# Shaping a minibinder against a SpoIIAA-like protein

The target is a SpoIIAA-like protein from Eubacteriales.

Target sequence: MMISHPKGTYTINYNAKERMVYVTPIGLWTNEDFEEYHNQFMEIIGPIICKEPWVIIYDIRKYQFYEPGNLSEEHLDWQAENNLKYRAIITDSDQAKKCLGGISSSKVPQQIFINEDEAIAWLKSKGF

Starting minibinder sequence: SRRERRREIKREFREEYNEIAREHHQTLREIEEALEEGEITPEEAEEMKAKAKATLNERMDKAFDKFFAQLEEVS

Modelled complex:
Amino acid sequence: MMISHPKGTYTINYNAKERMVYVTPIGLWTNEDFEEYHNQFMEIIGPIICKEPWVIIYDIRKYQFYEPGNLSEEHLDWQAENNLKYRAIITDSDQAKKCLGGISSSKVPQQIFINEDEAIAWLKSKGF
Amino acid sequence: SRRERRREIKREFREEYNEIAREHHQTLREIEEALEEGEITPEEAEEMKAKAKATLNERMDKAFDKFFAQLEEVS
């Protein structure tokens, strides 16, 4: 398991046994925060996880506004090209749900949950 | 094309979002500096932060409403 805690704007945890990555973005991000996250993910997590199928959980309950632009497109494209199989998102925010509905990613199935237990159960039902 | 229009709408929203986010962080920094220098009380700082949060929410609501309206228009 790897824990990344830079400046308090996100944490990334990796469960090697289950091949699950758990990302918790926190607060209000700028473009620089998006760029840092994407680069750190590719450089640190990518080499560890991308050789085999993997899944991701985004816990965005402490993330103030889900920004659907730059980070979503480039980062999501990279994930789809690098063996990501399922994406679970934890939120009760109407704004986040609308943003996620406006972003098409037919290559990686995703689903929204209100809590961690349901997200994990769904991923386990897919064999992770 | 619709694809080009969607990309431009997203780019314009991203620029507006980042401007709002940067200005909010600058406002919070100015409040903290004033507090540290003794120019305002802790109570005044909290009131100013609450007003800043209300302004942030209002600006973001407007930006997102515009963004979704523009996307629907080209859908």
């Amino acid at each position: 398991m790897m824990i990344s805690h830079p400046k308090g704007t996100y944490t990334i945890n990796y469960n090697a046994k289950e091949r699950m990555v758990y990302v918790t973005p926190i607060g209000l991000w700028t473009n620089e925060d998006f760029e840092e996250y994407h680069n750190q993910f590719m450089e640190i997590i990518g080499p560890i996880i991308c050789k085999e199928p993997w899944v991701i959980i985004y816990d965005i309950r402490k993330y103030q506004f889900y920004e659907p632009g730059n980070l979503s497109e480039e980062h999501l494209d990279w994930q789809a090209e690098n063996n990501l199989k399922y994406r679970a998102i934890i939120t009760d925010s109407d704004q986040a749900k609308k943003c996620l509905g406006g972003i098409s990613s037919s290559k990686v199935p995703q689903q929204i949950f209100i809590n961690e237990d349901e997200a994990i159960a769904w991923l386990k039902s897919k064999g992770f | 094309s619709r694809r080009e229009r969607r990309r431009e709408i997203k780019r314009e929203f991203r620029e507006e979002y980042n401007e709002i986010a940067r200005e909010h962080h600058q406002t919070l920094r100015e409040i903290e500096e004033a507090l540290e220098e003794g120019e305002i009380t802790p109570e005044e700082a909290e009131e100013m932060k609450a007003k800043a949060k209300a302004t942030l929410n209002e600006r973001m609501d407007k930006a997102f409403d515009k963004f979704f309206a523009q996307l629907e228009e080209v859908s």

All structures and effects on binding described here are computed predictions, plausible perhaps, but not measured.

## Contacts along the binder's two helices

What does the binder mutation R14->K do to the strength of the complex? Nothing notable is predicted. In the binder's first helix, R14 only grazes target N31 and E67, while K14 rests against N31. Both side chains are long and positive, which may be why the swap matters so little. The starting sequence remains the working design.

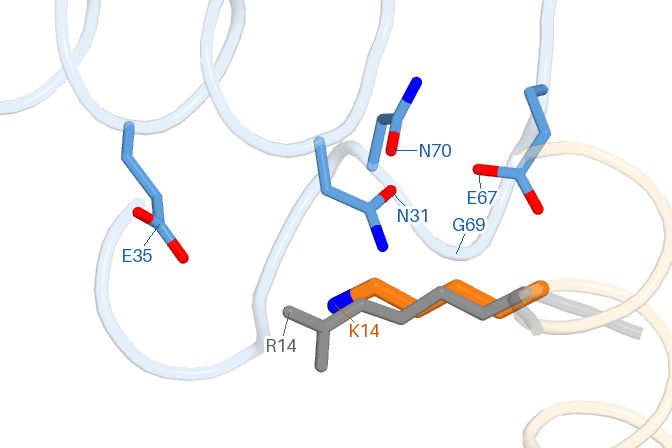
R14->K near target N31 and E67, with the old side chain gray, the new one orange and target residues blue. Dashes in these pictures mark polar contacts in a single prediction; the text goes by what most predictions agree on, which may be fewer bonds.

Is K10->H + A21->T + F64->M enhancing, neutral or detrimental for predicted affinity? Strongly detrimental. In the working design, binder K10 brushes target E73, A21 lies against target L28, and F64, in the second helix, meets target F65, Q95 and C99. The variant cannot be placed reliably on the target. Crowding at position 21 or loss of the ring at 64 could be responsible, but the trial does not separate them.

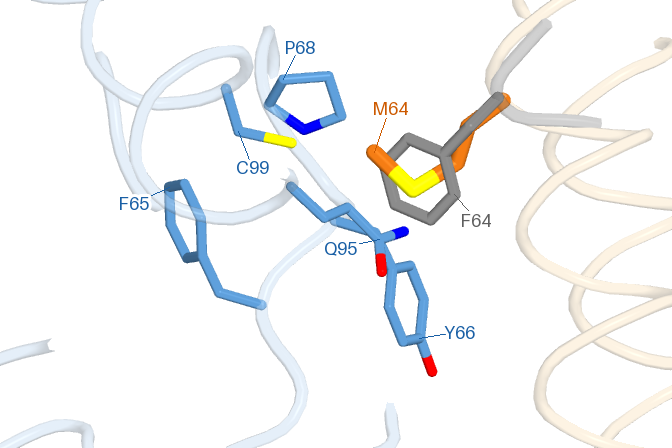
F64->M beside target F65, Q95 and C99.

What does A21->V + F64->I + F68->I do to binding? It weakens predicted binding. Binder F68 normally leans on target K98 and C99, extending the patch that F64 covers. The variant's placement is uncertain, so its contacts are unknown. All three new side chains are hydrophobic but branch close to the backbone, a shape that suits helices less well and may fit these surfaces poorly.

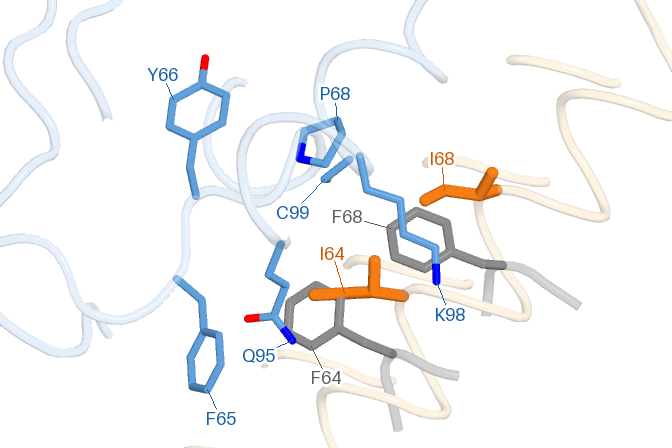
F64->I + F68->I near target F65, K98 and C99.

How does K10->R + N18->M + N57->F change the strength of the complex? It is predicted to weaken it. Binder N18 hydrogen-bonds to the backbone of target N31, and M18 trades that bond for packing against target T30, N31 and F34. Binder F57 settles against target F65, which N57 only skimmed, and R10 stays as peripheral as K10. The added packing may not repay the lost hydrogen bond, though no mutation is isolated.

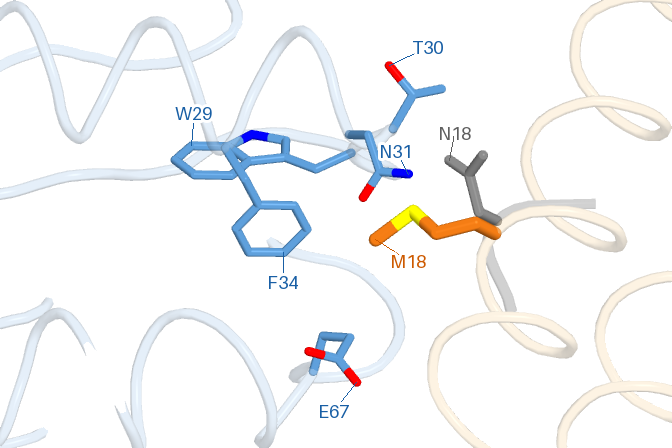
N18->M beside target T30, N31 and F34.

Would you class R14->Y as enhancing, neutral or detrimental? Detrimental to modelled affinity. The arginine makes only light contact with target N31 and E67, yet with tyrosine the binder has no dependable position. Since lysine is tolerated, this site may prefer a flexible, positive side chain to a rigid ring.

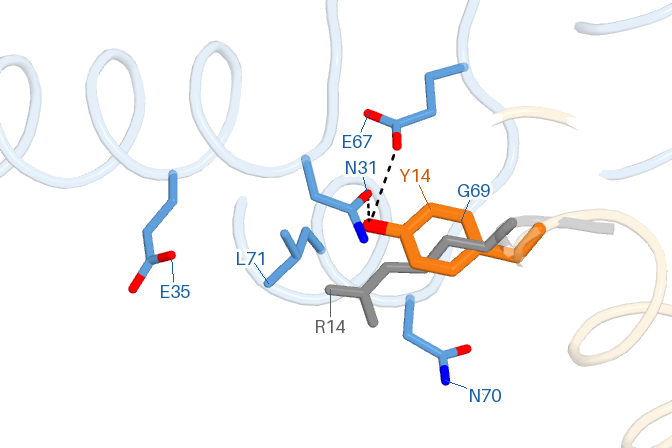
R14->Y near target N31, E67 and N70.

What happens to binding with A21->Y + F64->M? Predicted binding falls sharply. A large ring replaces the methyl group facing target L28, while the ring facing target F65 and C99 disappears, and no trustworthy arrangement emerges. Both trials containing F64->M fare very badly, but both also enlarge binder A21, so the cause remains open.

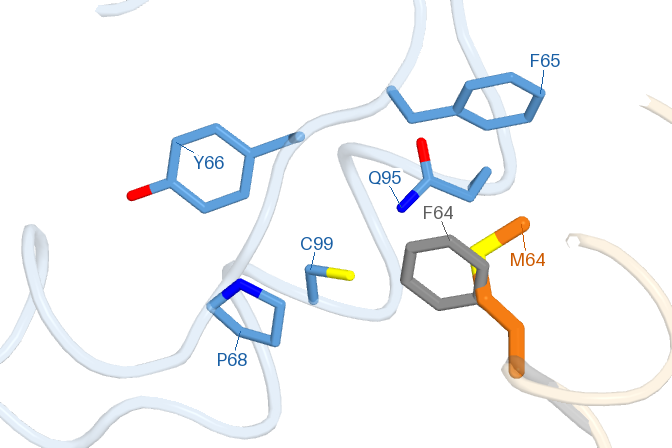
F64->M near target F65, Q95 and C99, with the variant laid onto the earlier design's pose.

What does M60->V do to the strength of the complex? It greatly weakens the modelled complex. Binder M60 reaches from the second helix to target F65, and with valine the binding arrangement becomes uncertain. Valine may be too short to reach that ring, or may unsettle the helix. Hydrophobicity alone appears insufficient here.

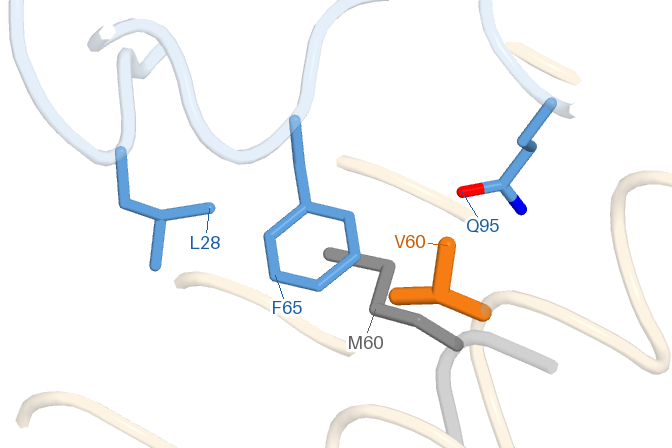
M60->V near target L28, F65 and Q95.

## Around target L28 to N31

Is the effect of R14->K + R22->K on affinity enhancing, neutral or detrimental? Enhancing, by prediction, and both mutations enter the working design. Where binder R14 made glancing contacts, K14 now lies against target N31 and N70, with a backbone hydrogen bond to N31. Binder position 22 just skims target T30 before and after. R14->K alone is neutral, so the gain seems to need R22->K, although that residue's own contacts do not explain why.

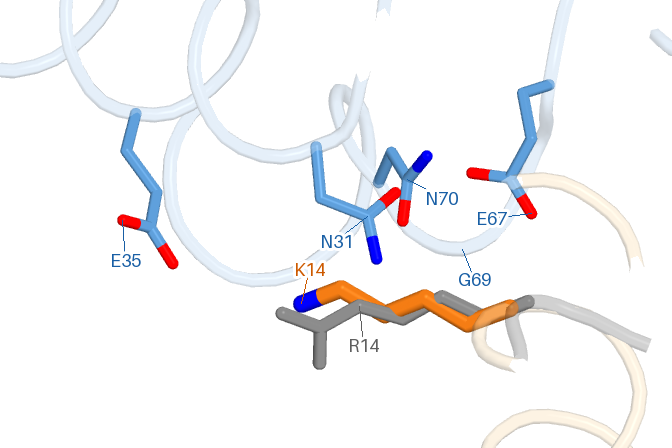
R14->K beside target N31, E67 and N70.

What does H25->S + D65->A do to binding? It weakens predicted binding severely. Binder H25 both presses against target L28 and hydrogen-bonds to its backbone, whereas the short serine keeps no lasting contact. Binder D65 has only a faint contact with target K98, which alanine loses. The histidine is the likelier cause, since it gives up much more, but neither mutation is tested alone.

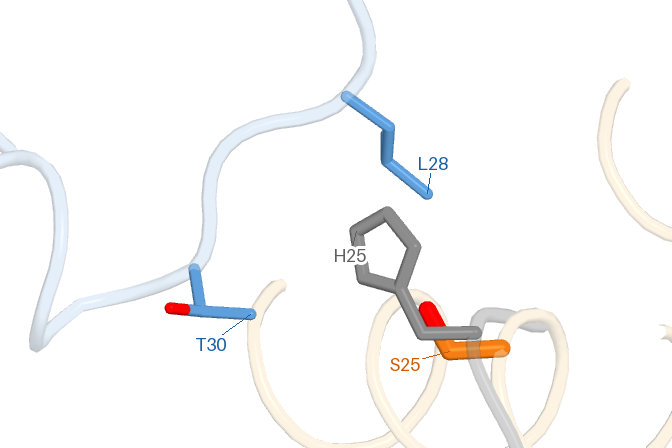
H25->S near target L28 and T30.

How does L56->M + M60->G + F67->W affect the strength of the complex? The computed complex is weaker. The binder shifts, and M56 keeps the leucine's contact with target L28 but exchanges target F65 for Q64. G60 loses the methionine's hold on target F65 and only brushes Y66, while W67 gives up the phenylalanine's contact with target P68. Glycine removes a side chain and tends to loosen helices, so it may contribute, but the shift makes blame hard to assign.

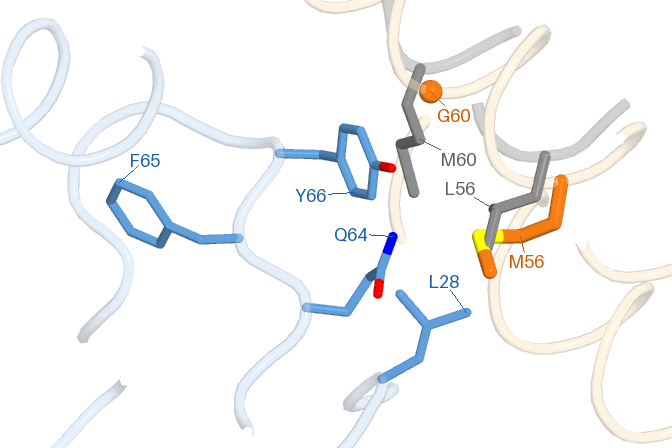
L56->M + M60->G near target L28, Q64, F65 and Y66.

How would you classify A21->V + H25->L + Q70->K: enhancing, neutral or detrimental? Detrimental to expected affinity. Binder V21 adds target T30 to the alanine's L28 contact, but L25 cannot make the histidine's hydrogen bond and merely grazes T30. Binder H24 and L56 also lose target L28, while binder position 70 has no stable contact either way. The grip around L28 again looks important.

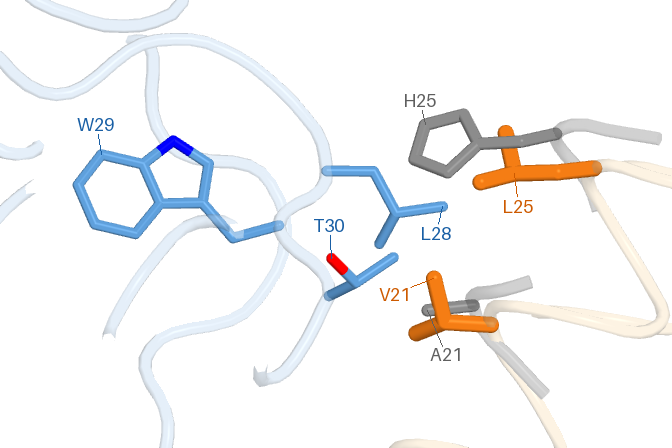
A21->V + H25->L beside target L28, W29 and T30.

## Where the first helix spans target W29 and E67

What does K14->T + K53->R do to binding? Predicted binding weakens. Binder T14 forms hydrogen bonds to target E67 and the backbone of N70, but surrenders the lysine's contacts with target N31. In the second helix, R53 loses the light touch that K53 has on target Q64. New hydrogen bonds do not guarantee a gain, and the result fits a preference for a long, positive residue at 14 without proving it.

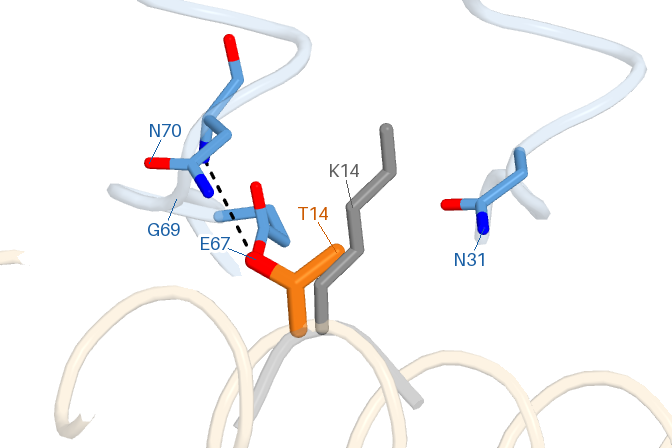
K14->T near target N31, E67 and N70.

What does F13->R + Y17->F do to the strength of the complex? It lowers the predicted strength. Binder Y17 hydrogen-bonds to the backbone of target W29; F17 stays against target E67 but lacks the hydroxyl for that bond. Binder R13 hardly reaches E67 despite their opposite charges, whereas F13 lies against it. Either loss could matter, as could the packing lost along the second helix.

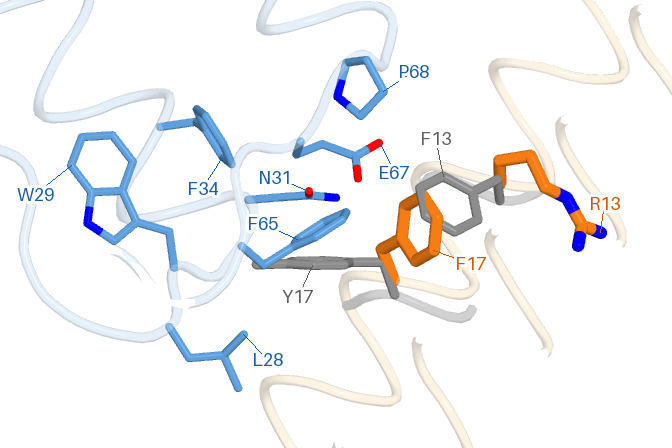
F13->R + Y17->F near target W29, E67 and P68.

Is F13->Y + N18->D + K53->Q enhancing, neutral or detrimental? It enhances computed affinity, and all three mutations join the working design. Binder Y13 keeps a ring, now against target P68 instead of E67, and hydrogen-bonds to the backbone of target Y66. D18 preserves the bond to the backbone of target N31, and Q53 turns a marginal contact with target Q64 into a hydrogen bond.

Elsewhere, binder K10 engages target N70 and binder Y17 reaches target F34, while binder L56, M60 and F64 all leave target F65. The added polar contacts plausibly help, but the credit belongs to the set.

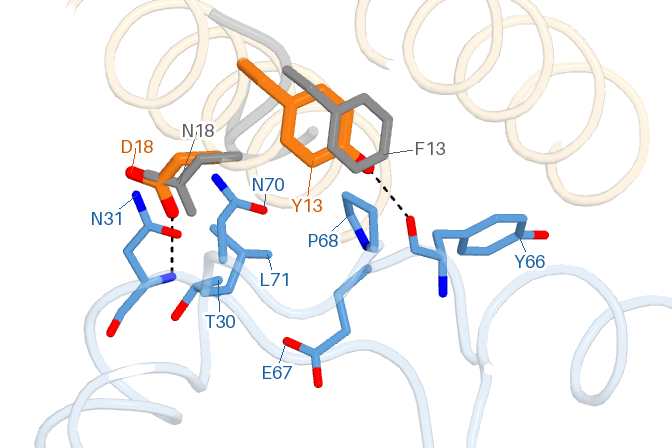
F13->Y + N18->D near target N31, Y66 and P68.

## The second helix beside target Y66

What does F64->N do to binding? It strengthens predicted binding and is carried into the working design. By now binder F64 sits against target P68, K98 and C99. Asparagine exchanges that packing for a hydrogen bond to the backbone of target Y66. Binder Y13 releases its own bond to Y66 and settles against target E67 and L71, while binder F68 gains target P68.

An amide can pair with exposed loop backbone in a way that phenylalanine, methionine and isoleucine cannot, which may explain the gain. Whether it would also help the starting design is untested.

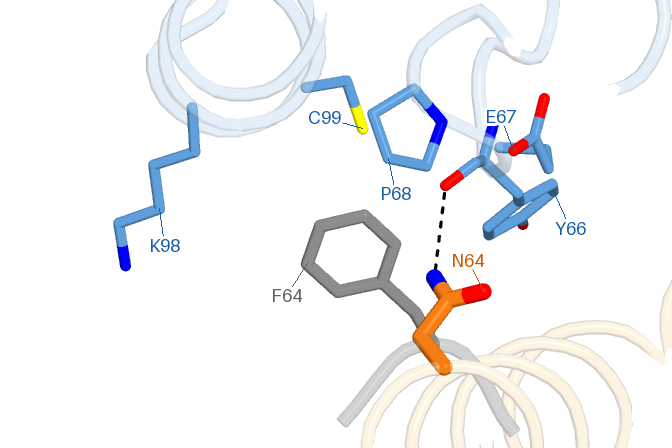
F64->N near target Y66, P68, K98 and C99.

What does N57->D do to the strength of the complex? Nothing notable in the prediction, so the working design keeps N57. Both residues hydrogen-bond to target Y66, although aspartate loses the packing against it and binder Y17 loses its contact with target E67. Similar size and a retained bond may be why the new charge is tolerated.

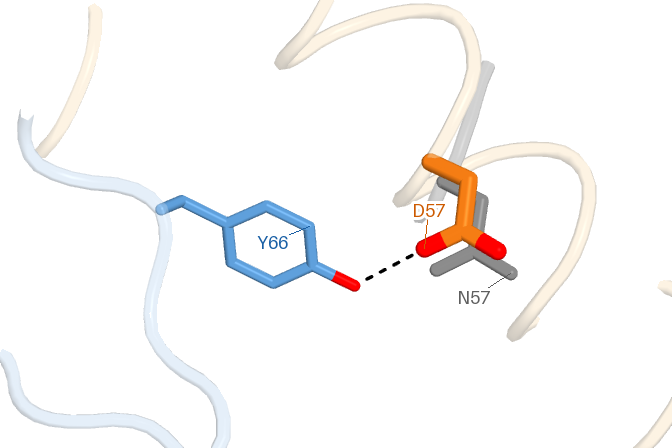
N57->D beside target Y66.

## The whole interface

The best design carries F13->Y + R14->K + N18->D + R22->K + K53->Q + F64->N. It is predicted to bind far better than the starting design, and its interface is modelled with confidence.

Final sequence: SRRERRREIKREYKEEYDEIAKEHHQTLREIEEALEEGEITPEEAEEMKAKAQATLNERMDKANDKFFAQLEEVS

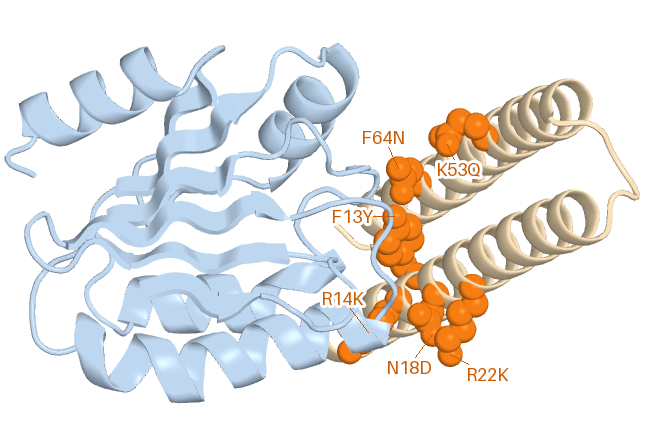
The final complex, with the target pale blue, the binder pale orange and side chains that differ from the start as orange spheres.

The predictions favor a binder that hydrogen-bonds to the target's exposed backbone and packs around those bonds. On the first helix, that means H25 for target L28, Y17 for target W29, and aspartate or asparagine at 18 for target N31. Around them, they favor an aromatic residue at 13 against target E67 and L71, lysine at 14 together with lysine at 22, and a small alanine at 21, though larger residues there appear only alongside other mutations.

On the second helix, the favored residues gather around target Y66. Binder Q53, N57 and N64 supply hydrogen bonds, with aspartate tolerated at 57, and L56 and M60 supply hydrophobic packing. Binder F67 and F68 cover target N70 and P68, respectively.

The predictions argue most directly against tyrosine at binder position 14 and valine at 60. With less certainty, they discourage removing the hydrogen-bonding groups at 17, 18 and 25, even in exchange for more hydrophobic contact.